Designing a minibinder for a putative pterin-4-alpha-carbinolamine dehydratase

How can a small protein satisfy the backbone hydrogen bonds of an exposed strand while covering a helix that mixes greasy and charged side chains? This site, on a putative pterin-4-alpha-carbinolamine dehydratase from Actinomycetes, poses that problem for a 63-residue binder. All structures and outcomes here are computed predictions, untested by experiment.

Target: MSRLLDDEEIARQLRDLPGWERVEGHLVATYESPSFLEAVRLVEWVADEAEQMDHHPFVDIRMARTRWELWTHWRDGITQLDVELAHRIRQRAEATGARVTTAGDADDDGRRRGTPAPGPSTGPR

Starting binder: PGMEVRFESPLAELYEVEREIVLRDADGITVIDIAGLSTRERYRILFSLLREIAREYYRLARQ

Computed backbone of the complex, before any changes:
């Protein structure tokens, strides 16, 4: 399917994704929506987009904050599908009034970071 | 299959394990069997629950 991106390609792609960063082989960002209901609507919209792409994210919802983790499970890394999904999330989030928070905010909730949950195990992502 | 969702708040936790959606809130633990459901049916249940949690949140915030 998609090939694994190297570090230089990832860095170039991240220049067009303010607030997104590489964390342990995943693309990660957190958005603060105007309300909890808007955060839920964002997640619902992204679920539909991910189905169309046959490529799915992990999302952790904390009230109006949504933390997104994107990687290609069977490659154990980042592919162009992850970058494309990040762009779709960013575009929709911004269009609906969500604002990206810094990557540090993903770790600011006081939770101890464990191993991220694996992505969905169905077919190629 | 599909998007993996985790939700956590002071009011409720919701997550999927295997073929179940688990909701834990002040009333206890509710387990919904989603084995055999399509992705669309699973999302209907998931997002219906999230919207109900959001409604409860706004109801309590008005106190």
């Amino acid at each position: 399917m998609s090939r694994l991106l190297d570090d230089e390609e990832i860095a170039r792609q991240l220049r067009d994704l303010p607030g997104w960063e590489r964390v342990e082989g995943h693309l990660v960002a957190t958005y603060e929506s105007p309300s909890f209901l808007e955060a839920v609507r964002l997640v619902e919209w992204v679920a539909d987009e991910a189905e169309q792409m046959d490529h799915h994210p992990f999302v952790d919802i904390r009230m109006a904050r949504t933390r997104w983790e994107l990687w290609t499970h069977w490659r154990d890394g980042i592919t162009q599908l992850d970058v494309e999904l990040a762009h779709r999330i960013r575009q929709r989030a911004e269009a609906t009034g969500a604002r990206v928070t810094t990557a540090g905010d993903a770790d600011d909730d006081g939770r101890r970071r464990g191993t991220p949950a694996p992505g969905p195990s169905t077919g190629p992502r | 299959p599909g998007m993996e969702v985790r939700f956590e708040s002071p009011l409720a936790e919701l997550y999927e394990v295997e073929r179940e959606i688990v909701l834990r809130d002040a009333d206890g633990i509710t387990v919904i069997d989603i084995a055999g459901l399509s992705t669309r049916e699973r999302y209907r249940i998931l997002f219906s629950l999230l919207r109900e949690i959001a409604r409860e949140y706004y109801r309590l915030a008005r106190q």

The binder's first strand pairs with the target backbone from Pro57 to Ile61, and its helix lies along the target helix from Phe36 to Glu51. Each variant is made from and compared with the template, the best design so far. Replacements carry forward only when a variant becomes the template.

Variant 1 changes binder Met3, which rests against target Val43, Ala47, Pro57 and Val59. Does Met3 to Tyr make the association less stable?

Result: Yes, it is predicted to be less stable. No reliable bound arrangement emerges; perhaps a rigid ring fits poorly where flexible methionine sits.

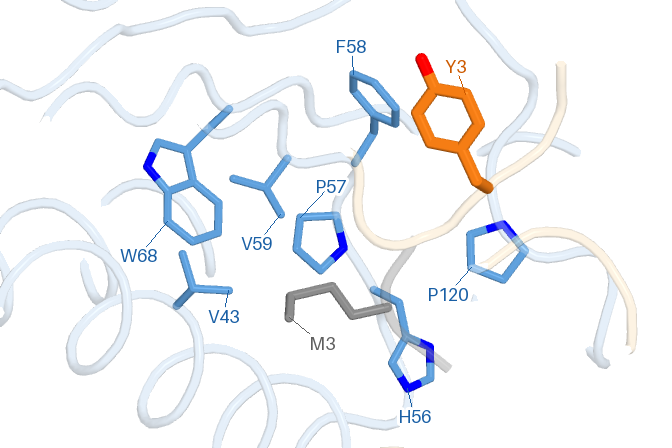
Met3 to Tyr, laid onto the template's pose near target Val43, Pro57 and Val59, with the old side chain gray, the new one orange and target residues blue. These views use one predicted model apiece and draw its polar contacts as dashes; the description keeps to bonds found in a majority of the models.

Variant 2 changes binder Pro1, a loop residue with no lasting target contact. What does Pro1 to Gly do to binding?

Result: It strengthens predicted binding, and this becomes the template. Gly1 only grazes target Ser121, and binder Ser9 leaves target Met63, so the contacts do not explain the gain.

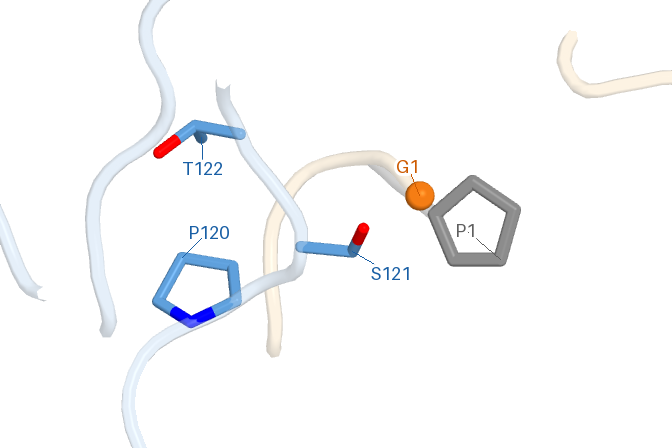
Pro1 to Gly, near target Pro120, Ser121 and Thr122.

Variant 3 changes binder Gly2, which brushes target Glu51, His56 and Ser121. Claim: the Gly2 to Pro variant and the template bind about equally. True or false?

Result: False; the variant is predicted to bind worse. Pro2 still brushes Glu51 and His56, and binder Gly1 gains a backbone hydrogen bond to His56. Proline may restrict the loop unfavorably.

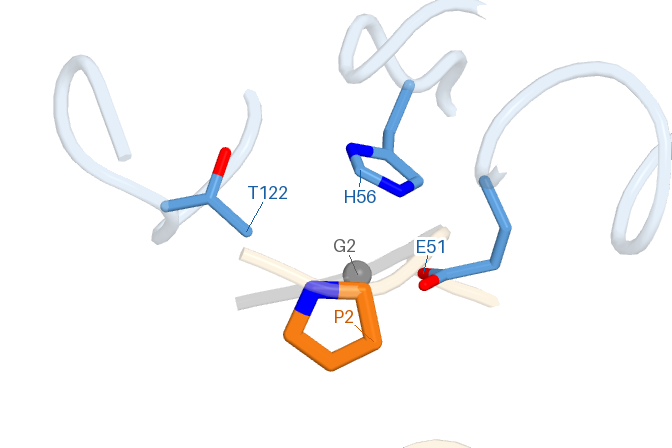
Gly2 to Pro, near target Glu51 and His56.

Variant 4 combines Arg6 to Lys with Phe47 to Ile. Binder Arg6 lies against target Phe58 and pairs with the backbone of Val59 and Ile61; binder Phe47 covers target Val43, Glu44 and Ala47. Would this variant bind any differently?

Result: Yes, far more weakly in the prediction, with no dependable placement. Strand and helix change together, so neither replacement can be blamed alone.

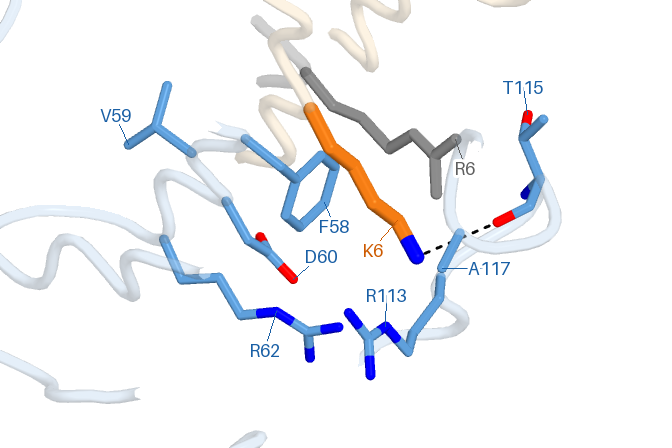
Arg6 to Lys, near target Phe58, Val59 and Asp60.

Variant 5 puts Met3 to Tyr into the Gly1 template, where the methionine again touches target Val43, Ala47, Pro57 and Val59. Verdict?

Result: Strongly detrimental to predicted binding. The binder again lacks a clear position, supporting the inference that tyrosine fits this nonpolar patch poorly.

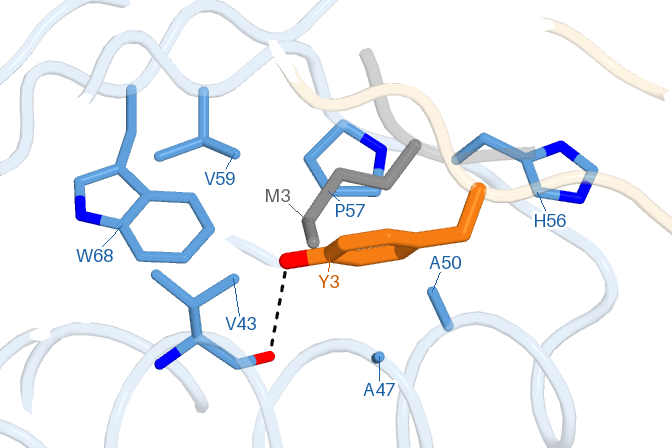
Met3 to Tyr, near target Val43, Ala47, Pro57 and Val59.

Variant 6 changes binder Arg6, which touches target Phe58 and shares backbone hydrogen bonds with Val59 and Ile61. Does Arg6 to Pro make the association less stable?

Result: Yes, the modelled association is far less stable, and its geometry is uncertain. Proline has no backbone NH to donate, so it probably disrupts the strand pairing.

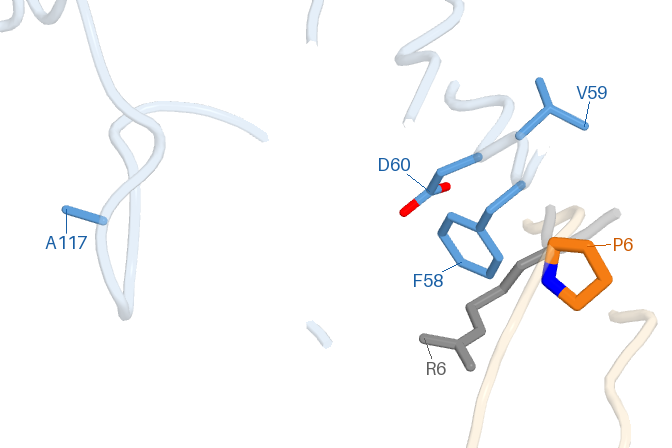
Arg6 to Pro, near target Phe58, Val59 and Asp60.

Variant 7 changes Arg51 of the binder helix, which leans on target Leu37 and forms a salt bridge with Glu44. What does Arg51 to Gly do to binding?

Result: It weakens predicted binding. Gly51 keeps neither contact, and binder Tyr58 loses its hydrogen bond to the target Phe36 backbone, although binder Tyr57 now reaches Phe36. The lost charge pair and glycine's low helix propensity may both contribute.

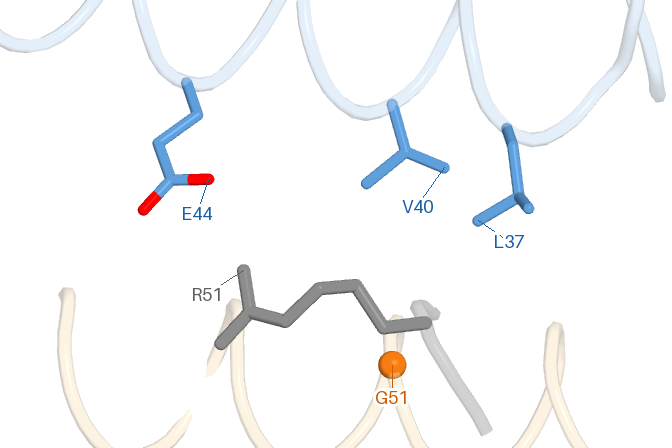
Arg51 to Gly, near target Leu37, Val40 and Glu44.

Variant 8 combines Gly1 to His with Phe47 to His. Binder Gly1 grazes target Ser121, while binder Phe47 covers target Val43, Glu44 and Ala47. Claim: variant and template bind about equally. True or false?

Result: False; predicted binding is far worse, with no trustworthy arrangement. A smaller, more polar ring may suit the target helix poorly, but the two effects cannot be separated.

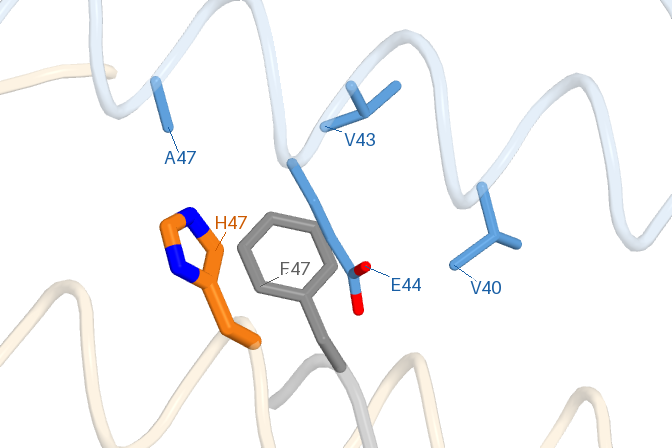
Phe47 to His, near target Val43, Glu44 and Ala47.

Variant 9 changes only binder Phe47, the ring over target Val43, Glu44 and Ala47. Would Phe47 to Lys leave the binder binding any differently?

Result: Yes, it is expected to bind far more weakly, and its placement is unresolved. Lysine could in principle pair with Glu44, but that apparently cannot repay the loss of a broad nonpolar surface.

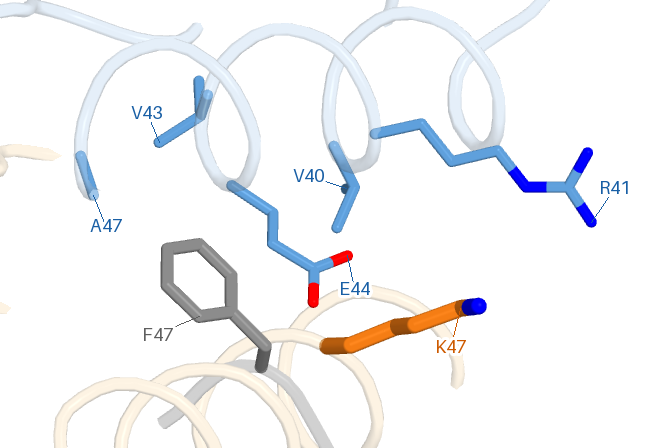
Phe47 to Lys, near target Val43, Glu44 and Ala47.

Variant 10 changes Leu50 of the binder helix, which touches target Val40. Verdict on Leu50 to Phe?

Result: Neutral for predicted binding, so the template keeps leucine. Phe50 reaches target Ile61 as well as Val40. Binder Ser9 and Pro10 meet target Phe36 and Met63 respectively, while binder Ile53 leaves Phe36, so gains and losses may cancel.

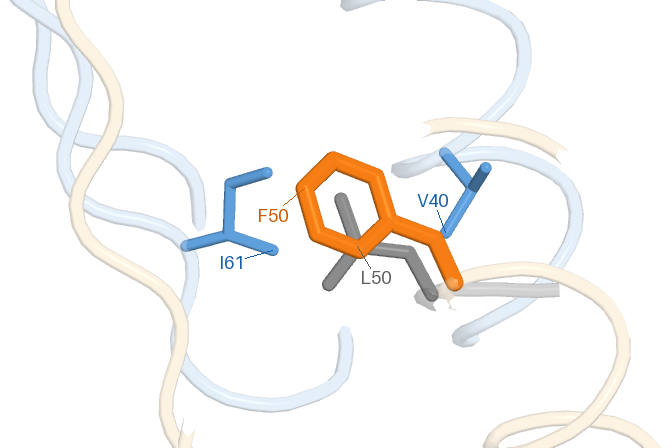
Leu50 to Phe, near target Val40 and Ile61.

Variant 11 changes binder Gly2, in light contact with target Glu51, His56 and Ser121. Does Gly2 to Asp make the association less stable?

Result: Yes, computed stability falls. Asp2 sits close to Glu51, and the acids probably repel. Binder Tyr43 loses its hydrogen bond to Glu51 and binder Met3 leaves target Val59, although Gly1 and Met3 gain contact with target His56.

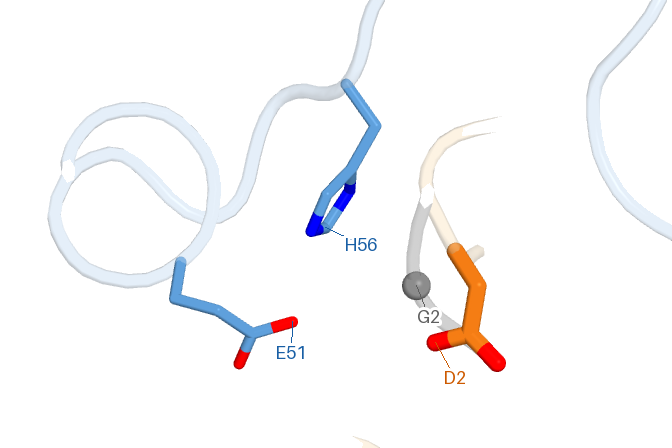
Gly2 to Asp, near target Glu51 and His56.

Variant 12 changes Tyr43 of the binder helix, which lies over target Ala47 and Glu51 and hydrogen bonds to the latter. What does Tyr43 to Ile do to binding?

Result: It greatly weakens predicted binding, leaving no convincing complex. Short, branched isoleucine lacks the hydroxyl and probably cannot cover the same surface.

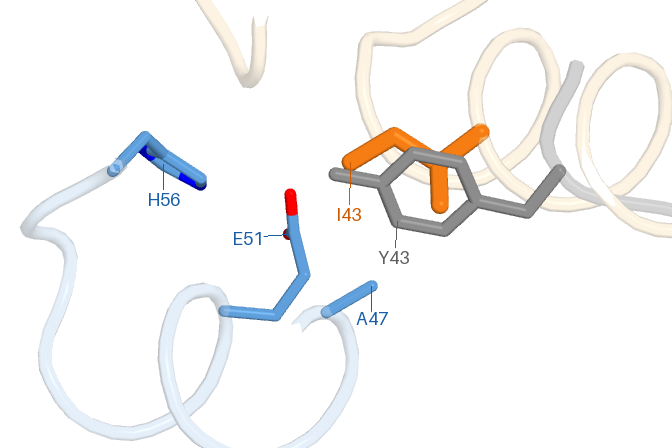
Tyr43 to Ile, near target Ala47, Glu51 and His56.

Variant 13 also changes binder Tyr43, with its contacts to target Ala47 and Glu51. Claim: the Tyr43 to Gln variant and the template bind about equally. True or false?

Result: False; modelled binding is worse. Gln43 only skims target Ala47, Asp48 and Glu51, though binder Tyr57 gains contact with target Phe36. A flexible amide seems a poor substitute for the phenol ring.

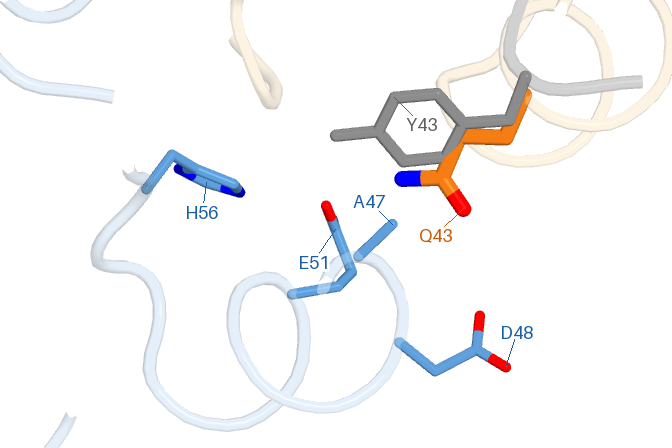
Tyr43 to Gln, near target Ala47, Asp48 and Glu51.

Variant 14 combines Phe7 to Met with Glu8 to Arg in the binder strand. Phe7 touches target Phe36 and Ile61; Glu8 pairs with the Ile61 backbone and forms a salt bridge with target Arg113. Would this variant bind any differently?

Result: Yes, far more strongly in the prediction, and it becomes the template. Met7 keeps the same partners. Arg8 gives up the salt bridge, retains the backbone bond and lies against target Arg62 despite their like charges. Binder Met3, Ser9 and Pro10 gain contact with target Val46, Phe36 and Met63 respectively, while binder Tyr58 loses its hydrogen bond. The strand may settle more snugly, but neither replacement can take sole credit.

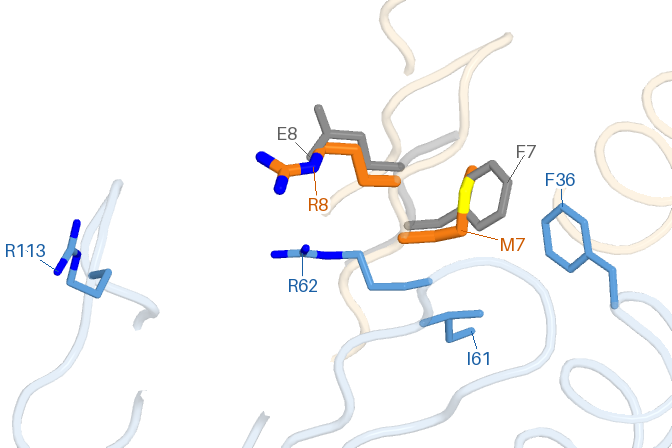
Phe7 to Met and Glu8 to Arg, near target Phe36, Ile61, Arg62 and Arg113.

Variant 15 changes binder Tyr43, which still covers target Ala47 and Glu51 and hydrogen bonds to Glu51. Verdict on Tyr43 to Phe?

Result: Detrimental to predicted binding. The ring keeps both contacts, but the hydrogen bond goes, and binder Met3 trades target Val43 and Val46 for His56. Since only the hydroxyl is removed, its bond probably matters.

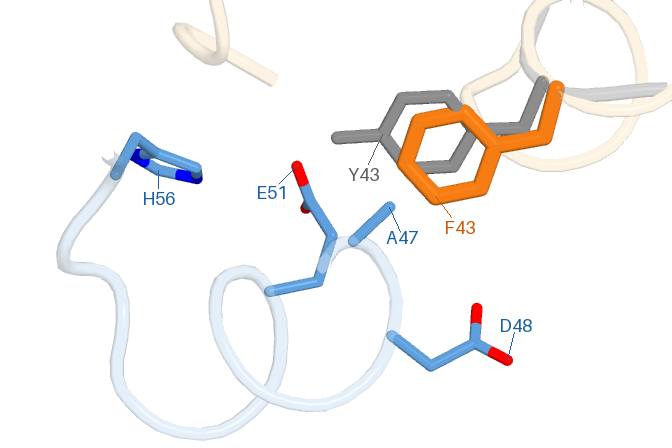
Tyr43 to Phe, near target Ala47 and Glu51.

Variant 16 changes Tyr58 of the binder helix, which has no persistent target contact in this template. Does Tyr58 to Glu make the association less stable?

Result: No, it is predicted to be more stable, and this becomes the template. Glu58 rests against target Phe36 and hydrogen bonds to Ser35 and the backbone of Phe36 and Leu37; binder Ser9 regains target Met63. The carboxylate likely caps the start of the target helix, where backbone NH groups lack helical partners.

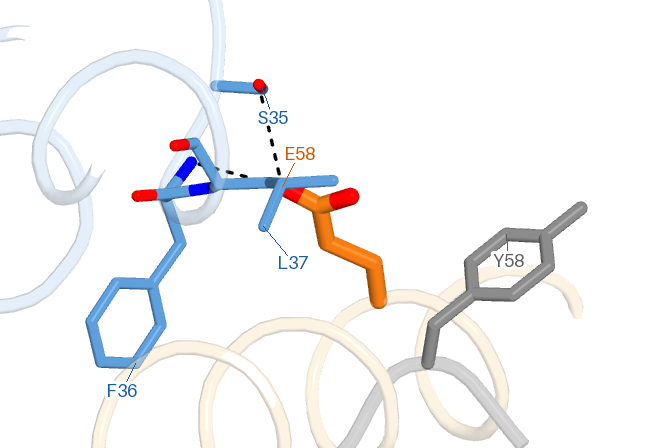
Tyr58 to Glu, near target Ser35, Phe36 and Leu37.

Variant 17 combines Gly2 to Val with Ile29 to Val. Binder Gly2 brushes target Glu51, His56 and Pro120, while Ile29, in the binder's fourth strand, makes no regular target contact. What does the pair do to binding?

Result: Nothing notable; predicted binding holds steady and the template stays. Val2 touches the target only lightly, and Val29 stays clear. Binder Gly1 gains a backbone hydrogen bond to target His56 and binder Leu50 reaches target Ile61, without evident benefit.

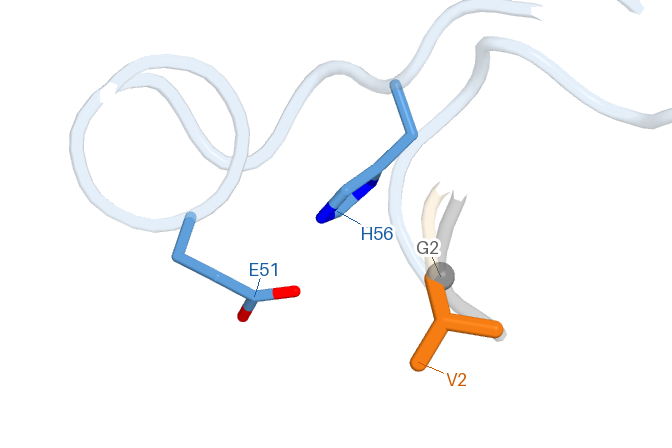
Gly2 to Val, near target Glu51 and His56.

The best design overall is variant 16, carrying Pro1 to Gly, Phe7 to Met, Glu8 to Arg and Tyr58 to Glu. It is predicted to bind far better than the start, with a confidently modelled interface. Its Arg8 forms salt bridges with target Asp60 and Asp109, though it also lies near Arg62 and Arg111.

Final binder: GGMEVRMRSPLAELYEVEREIVLRDADGITVIDIAGLSTRERYRILFSLLREIAREYERLARQ

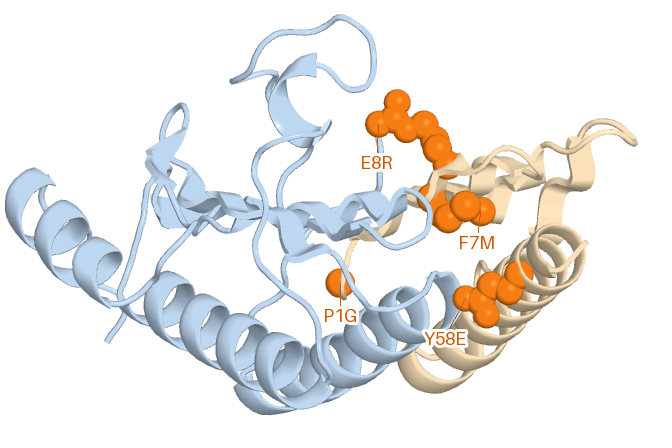
The final complex, with the target pale blue, the binder pale orange and side chains that differ from the start as orange spheres.

The predictions favor a binder strand whose positions 4, 6 and 8 pair with the target backbone, with flexible, nonpolar Met3 beside it and Met7 and Arg8 taken together. On the binder helix, they favor tyrosine's ring and hydroxyl at 43 for target Glu51, a nonpolar ring at 47 over target Val43 and Ala47, arginine at 51 for target Glu44, and glutamate at 58 for the start of the target helix. Binder position 50 accepts leucine or phenylalanine, and position 1 does better with glycine than proline. The predictions disfavor proline or aspartate at 2, tyrosine at 3, proline at 6, loss of the tyrosine at 43, lysine at 47 and glycine at 51.